Designing a nanobody against a PH domain-containing protein

A tryptophan sits among leucines and a lysine on a helix near the end of our target, a PH domain-containing protein from Bilateria. That helix, some neighbouring strands and an acidic loop form the site for our binder, a nanobody. Every structure and binding effect here is predicted, and none has been measured.

The target sequence: MHACRQPMEGQLSKYTNVMKGWQYRWFVLNPELGRLEYFEKEEHKKLQKPSRGNVMLAGAVICPSDEDSQTFIVNAVNGEVYRLKALDARERQHWVNRLRATAEYHGDFMVSLIGWLVFKLCG

The starting nanobody: QVQLVESGGGLVQAGASLRLSCAASGSISSYPKSAMGWYRQAPGKQRELVAAIILSDDDTNYADSVKGRFTISRDRAKNMVYLQMNSLKPEDTAVYYCNFYYVVRGVLRKSWGQGTQVTVSS

Structure prediction before any mutation:
């Protein structure tokens, strides 16, 4: 059993667009499926309503942003980009670590030139 | 905005050497977290990144298929990046593309050149 099999969920802010800006969303990491999904509110998840959106993490690049200590970016293989903001630096690191572990587990886990490049540019 | 122009491709015999050049122009210095690399694409195949250099510290790395034969380097003053290709094999035949990678607020982006053809005959 991999330690990364524990589900993780919590509130993060997600940048939506210039008009609406940052919005709180309830995020759910499903490590078994390699999926990050989100709901408008936690209660929508508890009621088993369809998620508002999701991305597959296989091959995804999770990159902390230098703009502050809270923001990080999920760069999905399909081109979708989630800009996310945690409560503080510790929570960001926790999400980044868990998302990276999930992405590596489900991706073609190549110690590849692309992986090296991403590490050098994203830290 | 960064523009990339490749040169140095051609037709050579197996075992020969070629040196590819990539001239970069524009706002290179605007991106402190950046790199340049060389991709190649053979007919009917997907693009393969073969070499990359990190512009902040000149650290380099290579695909296994070219390690020991290809060397990436740069001339900082001229904004040039080179790919020295030695011991060329027919399977190195491809269009070679220079590319520029950069990260802005965690978002990874790429720019591409037009490509230069390398053909290695047996």
């Amino acid at each position: 059993m991999h330690a990364c099999r524990q589900p993780m969920e919590g509130q993060l802010s997600k940048y939506t667009n210039v008009m609406k800006g940052w919005q709180y969303r309830w995020f759910v990491l499903n490590p078994e499926l390699g999926r990050l999904e989100y709901f408008e509110k936690e209660e929508h998840k508890k009621l088993q309503k369809p998620s508002r959106g999701n991305v597959m993490l296989a091959g995804a690049v999770i990159c902390p942003s230098d703009e502050d200590s809270q923001t990080f970016i999920v760069n999905a293989v399909n081109g979708e980009v989630y800009r996310l903001k945690a409560l503080d630096a510790r929570e960001r690191q926790h999400w980044v670590n868990r998302l990276r572990a999930t992405a590596e587990y489900h991706g073609d886990f190549m110690v590849s030139l692309i992986g090296w490049l991403v590490f050098k540019l994203c830290g | 905005q960064v523009q990339l122009v490749e040169s140095g491709g051609g037709l050579v015999q197996a075992g020969a050497s070629l040196r590819l050049s990539c001239a970069a122009s524009g706002s290179i210095s605007s991106y402190p977290k950046s790199a340049m690399g060389w991709y190649r694409q053979a007919p009917g195949k997907q693009r393969e990144l073969v070499a990359a250099i990190i512009l902040s510290d000149d650290d380099t790395n290579y695909a296994d298929s070219v390690k020991g034969r290809f060397t990436i380097s740069r001339d900082r003053a001229k904004n040039m990046v080179y790919l020295q290709m030695n011991s060329l094999k027919p399977e190195d035949t491809a269009v070679y593309y220079c590319n520029f990678y950069y990260v802005v607020r965690g978002v990874l982006r790429k720019s591409w050149g037009q490509g230069t053809q390398v053909t290695v005959s047996s």

Numbering is sequential along each chain, without an antibody scheme. The nanobody's CDR2 loop and framework meet the helix, CDR1 touches the helix and the acidic loop, and CDR3 reaches all three parts. Each design edits the current lead, the best nanobody so far.

1. Would p.Val107Glu bind the target less well than the starting nanobody? No, it is predicted to bind about as well. In CDR3, Val107 rests against the target's strand residue Ile73. Glutamate keeps that contact and adds a salt bridge to the target's Arg83, but the binder's Gly106 loses its backbone hydrogen bond to the target's Asn75. Gain and loss may cancel, and the starting nanobody remains the current lead.

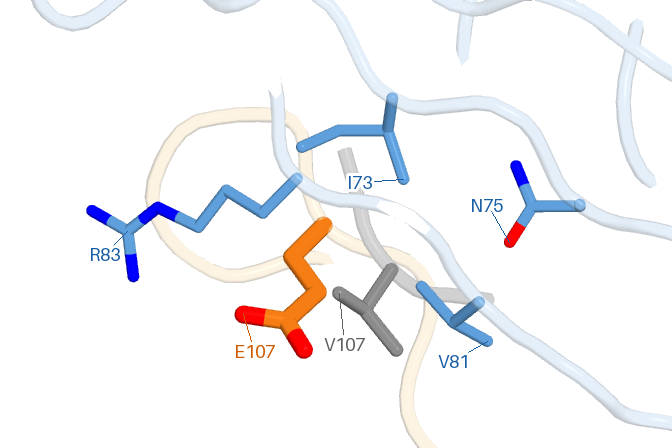
The edit p.Val107Glu near Ile73, Asn75 and Arg83, with the old side chain gray, the new one orange and target residues blue. Only one of the repeated predictions is pictured each time, with dashes for its possible hydrogen bonds; only those that persist from model to model count as bonds in the text.

2. Does p.Asp59Glu/p.Tyr102Arg damage binding? It doesn't; predicted binding improves greatly. In CDR2, Asp59 lies against the target's Trp116 and Lys120 and forms a salt bridge with the lysine. The longer glutamate keeps the bridge and the tryptophan contact, while the binder's Asp57 loses its own bridge to Lys120. Position 102, in CDR3, has no lasting target contact as either residue. These contacts don't explain the gain, and this design alone cannot divide the credit. Both edits enter the current lead.

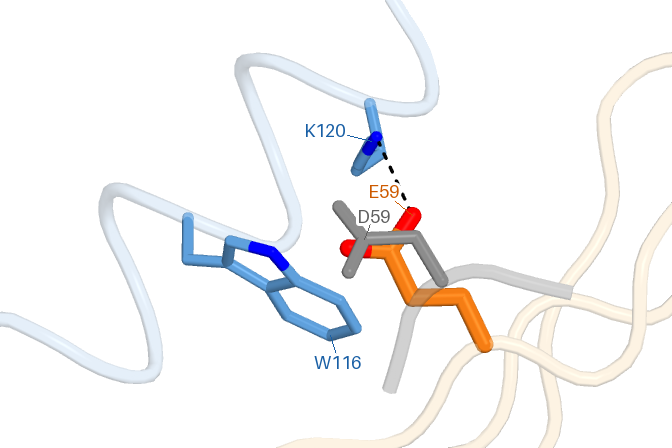
The edit p.Asp59Glu beside the target's Trp116 and Lys120.

3. Should we expect p.Ser34Thr to boost binding? No, expect a steep decline in modelled binding. This CDR1 position only grazes the target's Leu121, before and after, and the binder's Lys33 gains a contact with that leucine. Nothing there accounts for the drop, though threonine's branch might disturb the shape of the loop. Ser34 stays.

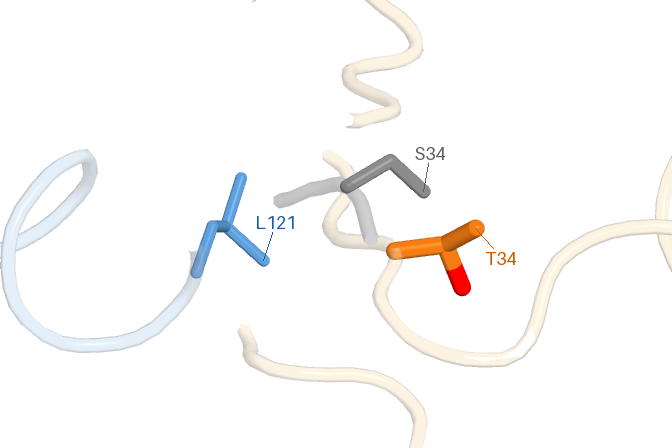
The edit p.Ser34Thr beside the target's Leu121.

4. How does p.Val107Met affect the thermodynamic favourability of binding? The computed favourability falls sharply. In the current lead, Val107 sits against both Ile73 and Val81 on the target's strands. Methionine keeps only Ile73, and the binder's Leu108 loses touch with the target's Val61. The long, flexible side chain seems to seat this stretch of CDR3 poorly, despite being hydrophobic. We keep valine.

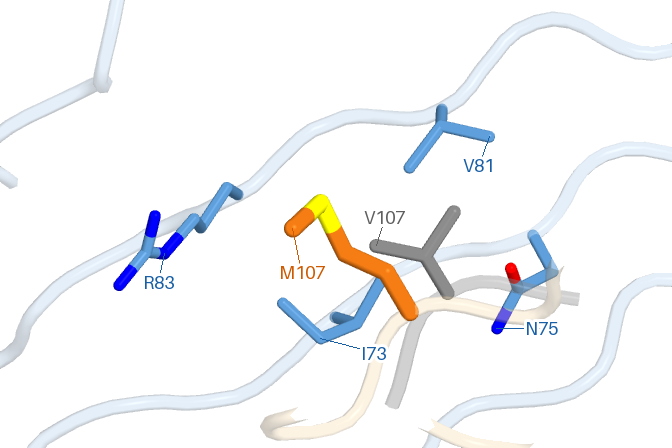
The edit p.Val107Met among the target's Ile73, Asn75, Val81 and Arg83.

5. Would p.Val103Tyr/p.Val107Gln bind less well than the current lead? Yes, far less well, by prediction. These CDR3 valines supply compact hydrophobic contacts, Val103 to the target's Leu121 and Val107 to its Ile73 and Val81. With a bulky ring at one position and a polar amide at the other, the nanobody has no reliable placement on the target. Either edit could be responsible, and neither is kept.

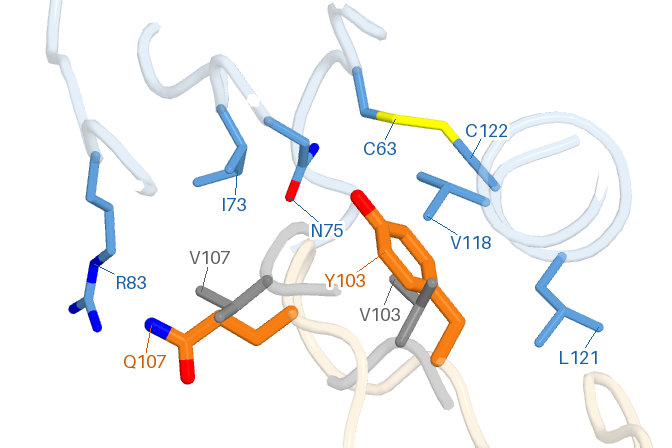
The edits p.Val103Tyr/p.Val107Gln near the target's Ile73, Asn75, Leu121 and Cys122.

6. Is p.Tyr101Gly harmful to binding? It isn't; predicted binding improves. The CDR3 tyrosine leans on the target's Leu117, whereas glycine merely brushes Leu121, and the binder's Ala35 also loses its contact with Leu121. Lost contacts cannot themselves explain a gain. Perhaps the ring crowds the helix, or glycine lets the loop settle more comfortably. Gly101 joins the current lead.

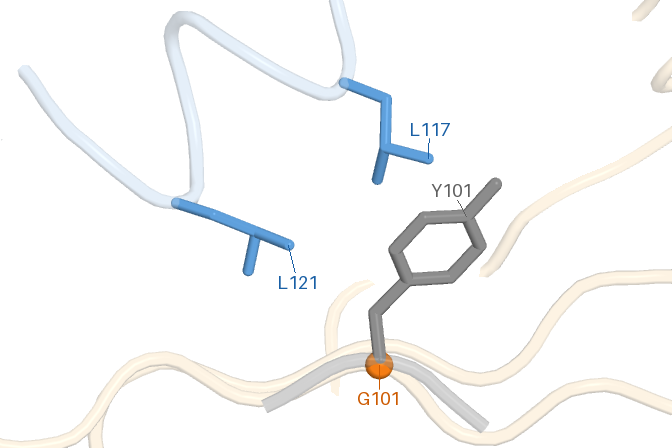
The edit p.Tyr101Gly beside the target's Leu117 and Leu121.

7. Is a boost likely from p.Ser34Arg/p.Asn61Gly? No, a large decline is predicted. Ser34 in CDR1 skims the target's Leu121, while Asn61 in CDR2 nestles against its Leu113 and Trp116. After the edits, the complex cannot be modelled with confidence. Arginine may be too large beside the leucine, or glycine may remove useful support from the helix. We cannot tell which, and the current lead stands.

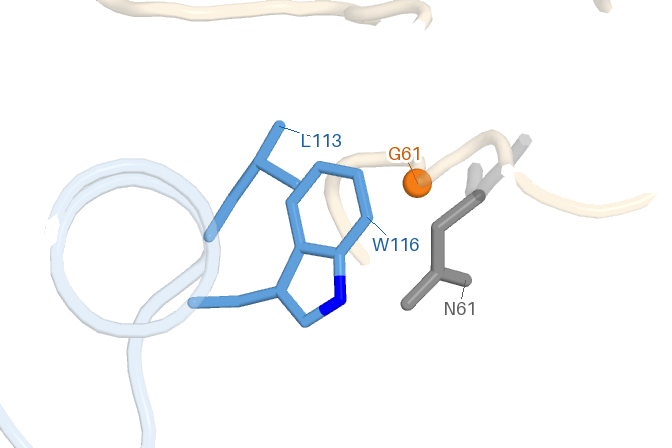
The edit p.Asn61Gly beside the target's Leu113 and Trp116.

8. What does p.Gly101Tyr/p.Arg105Tyr/p.Val107Ile do to the favourability of binding? It goes down in the prediction. All three edits lie in CDR3. Tyr101 recovers the target's Leu117, and the binder's Ala35 regains Leu121. Ile107 adds the target's Arg83 to its contacts with Ile73 and Val81. Tyr105 preserves the backbone hydrogen bond to the target's Ser65 and still touches Glu67, but cannot form arginine's salt bridge with it. That loss may matter, as may undoing the helpful edit of design 6. Despite the extra packing, none is kept.

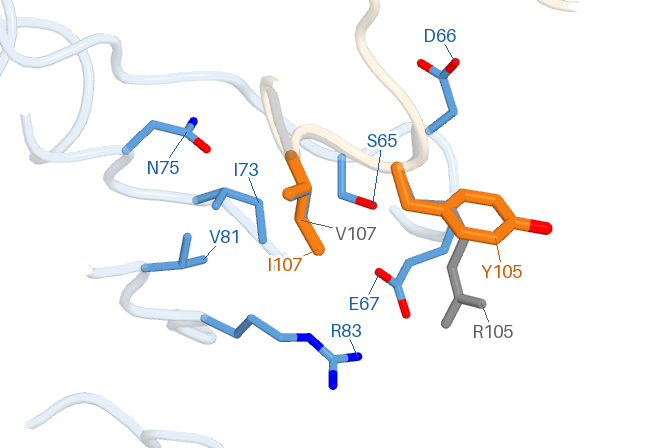
The edits p.Arg105Tyr/p.Val107Ile near the target's Ser65, Glu67, Ile73, Val81 and Arg83.

9. Would p.Gly106Met be a weaker binder than the current lead? Yes, it is computed to be much weaker. Gly106 in CDR3 makes a backbone hydrogen bond to the target's Asn75, and with methionine no dependable arrangement of the complex emerges. Glycine allows close approach and backbone angles that other residues resist, and either property could be needed here. Gly106 stays.

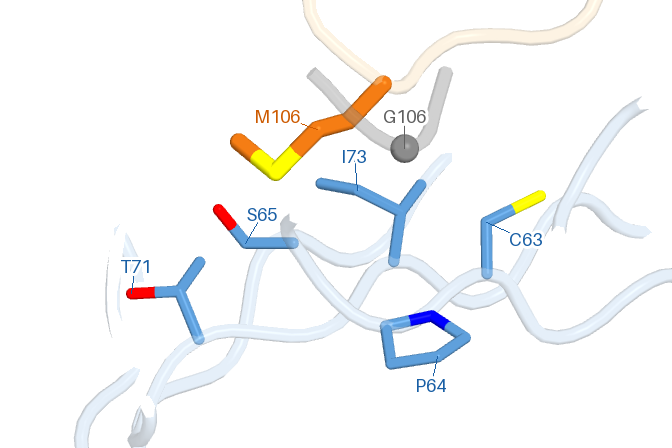
The edit p.Gly106Met near the target's Cys63, Pro64, Ser65 and Ile73.

10. Does p.Ala52Val damage binding? It does; predicted binding suffers badly. Ala52 in CDR2 makes only glancing contact with the target's Trp116 and Leu117. Valine presses against both, and against Leu113 as well. That sounds attractive on a hydrophobic helix, but the likely reading is that two extra methyl groups overfill a snug space. Alanine is retained.

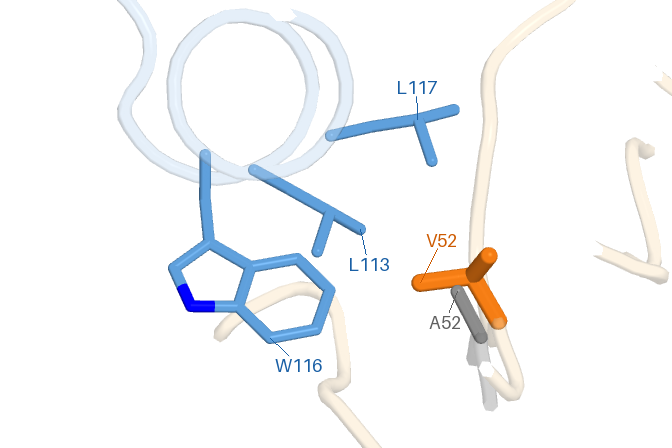
The edit p.Ala52Val against the target's Leu113, Trp116 and Leu117.

11. Should we expect p.Ser34Phe/p.Gly106Leu to strengthen binding? No, expect a severe fall in computed binding. Ser34 lightly touches the target's Leu121, and Gly106 hydrogen-bonds to its Asn75. With large hydrophobic groups at both positions, the nanobody's placement becomes uncertain. Each position has already resisted a larger residue on its own, so either edit might suffice. Both are dropped.

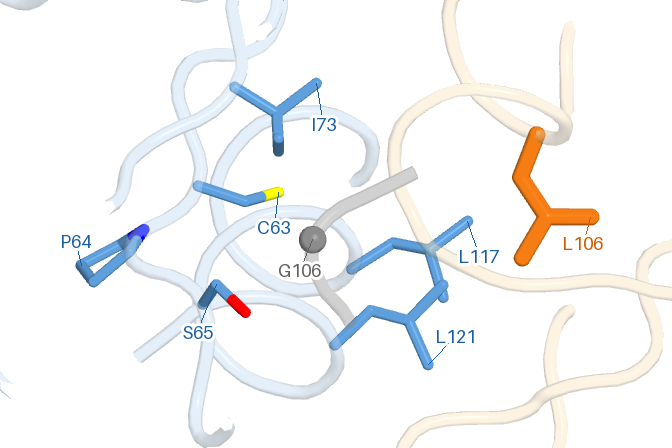
The edit p.Gly106Leu, laid onto the earlier design's pose, near the target's Cys63, Pro64, Ser65 and Ile73.

12. How is the favourability of binding affected by p.Arg105Asp/p.Leu108Ile? It drops a long way in the model. In CDR3, Arg105 binds the target's Ser65 through a backbone hydrogen bond and pairs with its Glu67. Leu108 lies against the target's Val61 and Asn75, with a backbone hydrogen bond to the latter. The edited nanobody finds no convincing position. Aspartate may be repelled by the acidic loop, and isoleucine's earlier branch may fit the strands badly, but the effects are not separated. The current lead stays.

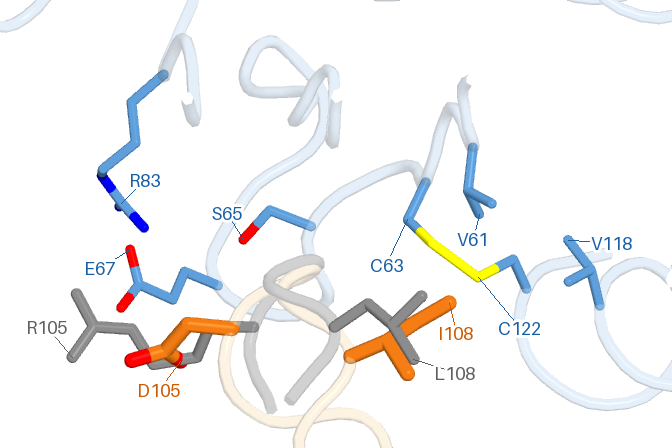
The edits p.Arg105Asp/p.Leu108Ile near the target's Val61, Cys63, Ser65 and Glu67.

13. Would p.Glu59Gln bind less well than the current lead? No, about as well, according to the prediction. Glu59 touches the target's Trp116 and forms a salt bridge with Lys120. Glutamine gives up the tryptophan contact and hydrogen-bonds to the lysine instead. A neutral polar partner apparently serves here as well as a charged one. With nothing gained, Glu59 remains.

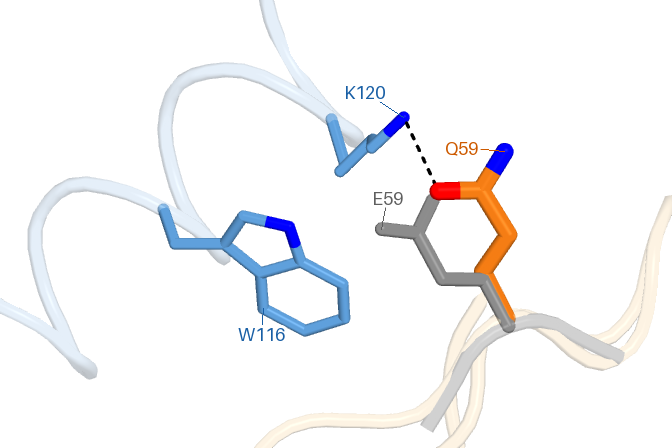
The edit p.Glu59Gln beside the target's Trp116 and Lys120.

14. Does p.Ser34Asp/p.Ser56Ala/p.Lys110Gln hurt binding? It doesn't; modelled binding improves. Position 34 still just grazes the target's Leu121, and neither position 56 in CDR2 nor position 110 in CDR3 holds a persistent target contact, before or after. Elsewhere, the binder's Lys33 and Ala35 settle against Leu121, while its Arg105 loses the salt bridge to Glu67. The benefit may come indirectly through loop shape, and no single edit can claim it. All three enter the current lead.

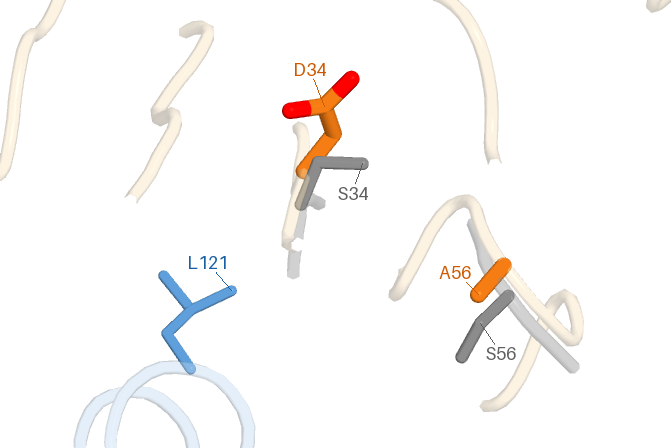
The edits p.Ser34Asp/p.Ser56Ala, shown with the target's Leu121.

15. Can we expect a boost from p.Gly106Asp? No, a large loss of binding is predicted. Glycine's backbone hydrogen bond to the target's Asn75 gives way to a complex with no trustworthy geometry. Since methionine also fares badly on its own, the problem is probably having a side chain here at all, whether charged or hydrophobic. We keep glycine.

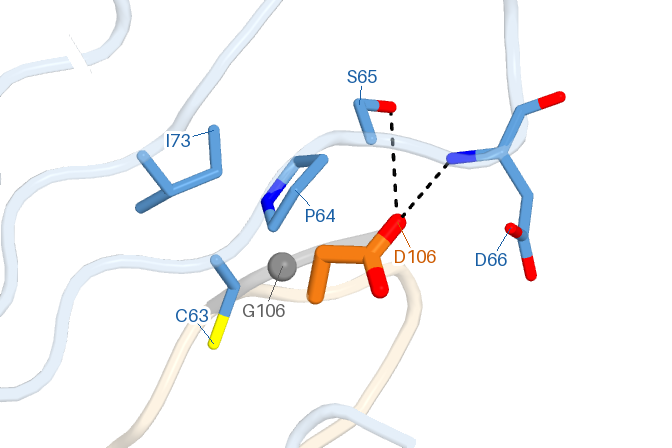
The edit p.Gly106Asp near the target's Cys63, Pro64, Ser65, Asp66 and Ile73.

16. What happens to the favourability of binding with p.Lys33Asn/p.Asn61Phe? It is predicted to fall steeply. Lys33 in CDR1 lies along the target's Leu121, and Asn61 meets its Leu113 and Trp116. The edited nanobody cannot be placed with any assurance. Asparagine lacks lysine's long hydrocarbon stem, and phenylalanine may crowd the helix, so either is a plausible cause. Neither is carried forward.

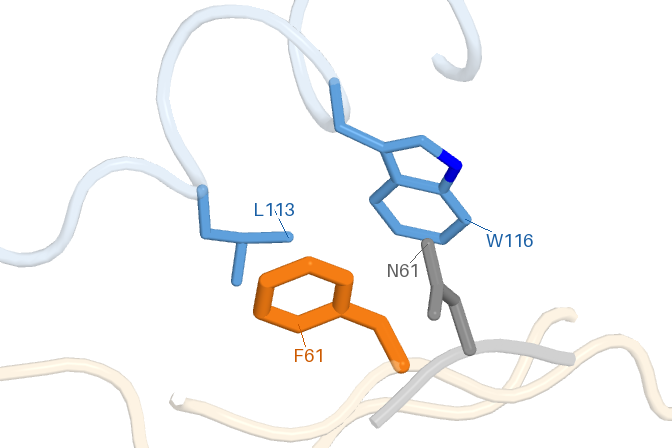
The edit p.Asn61Phe beside the target's Leu113 and Trp116.

17. Would p.Glu59Asp bind less well than the current lead? No, predicted binding is about the same. Like glutamate, aspartate touches the target's Trp116 and forms a salt bridge with Lys120. It also lies against that lysine, and the binder's Asp57 recovers its bridge to it. This reversal suggests that p.Tyr102Arg supplied most of the gain in design 2, although other positions have since changed. Glu59 stays.

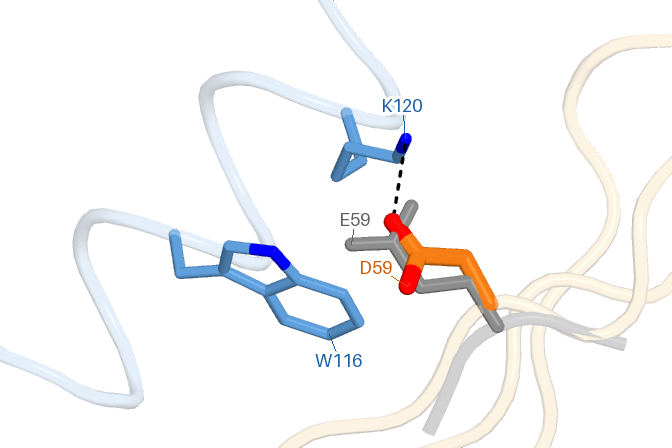
The edit p.Glu59Asp beside the target's Trp116 and Lys120.

18. Is p.Leu108Lys damaging to binding? It is; computed binding suffers heavily. Leu108 covers the target's Val61 and meets Asn75 through both packing and a backbone hydrogen bond. With lysine, the model offers no credible docking. A charge is probably costly where leucine shields a hydrophobic strand residue, and the branched shape may matter too. The edit is discarded.

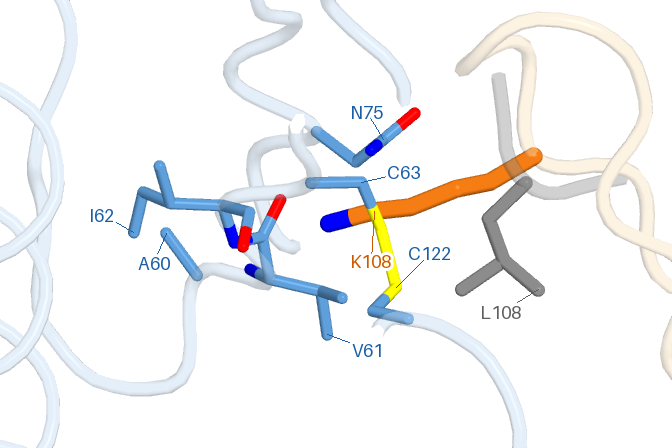
The edit p.Leu108Lys, laid onto the earlier design's pose, near the target's Val61, Cys63, Asn75 and Cys122.

The best nanobody overall is design 14, carrying p.Ser34Asp/p.Ser56Ala/p.Asp59Glu/p.Tyr101Gly/p.Tyr102Arg/p.Lys110Gln relative to the start. It is predicted to bind far better than the starting nanobody, with a confidently modelled interface.

Its sequence: QVQLVESGGGLVQAGASLRLSCAASGSISSYPKDAMGWYRQAPGKQRELVAAIILADDETNYADSVKGRFTISRDRAKNMVYLQMNSLKPEDTAVYYCNFGRVVRGVLRQSWGQGTQVTVSS

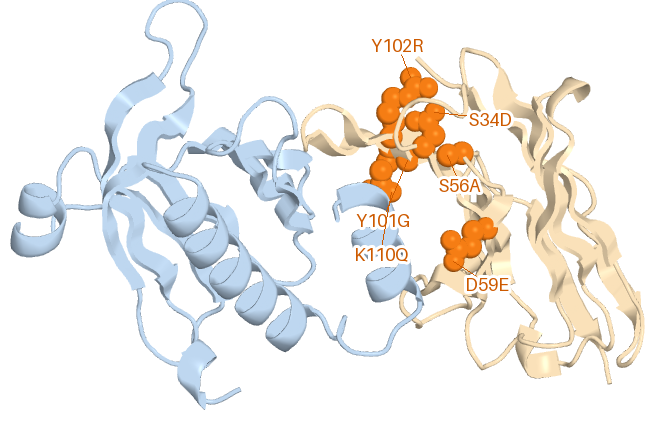
The whole final complex, with the target pale blue, the binder pale orange and side chains that differ from the start as orange spheres.

So what does this target want? On its helix, the predictions favor close hydrophobic contact without crowding. The binder's Leu49 covers Leu113 and Ile114, Ile54 and Asn61 meet Trp116, and Lys33, Ala35 and Val103 gather around Leu121. Small residues do better at binder positions 52 and 101, even though larger ones touch more of the target. Opposite the target's Lys120, binder position 59 accepts aspartate, glutamate or glutamine about equally.

Along the strands and acidic loop, the predictions favor a CDR3 that makes backbone hydrogen bonds, from Arg105 to the target's Ser65 and from Gly106 and Leu108 to its Asn75. Keep glycine at 106 and leucine at 108, over the target's Val61. Valine suits 107, against the target's Ile73, though glutamate is tolerated in the starting nanobody. Arg102 and the trio of Asp34, Ala56 and Gln110 accompany predicted gains with little direct contact.

The predictions argue against a side chain at 106, lysine at 108, methionine at 107, valine at 52 and threonine at 34. The other unfavourable edits come only in combinations, so their individual costs remain uncertain.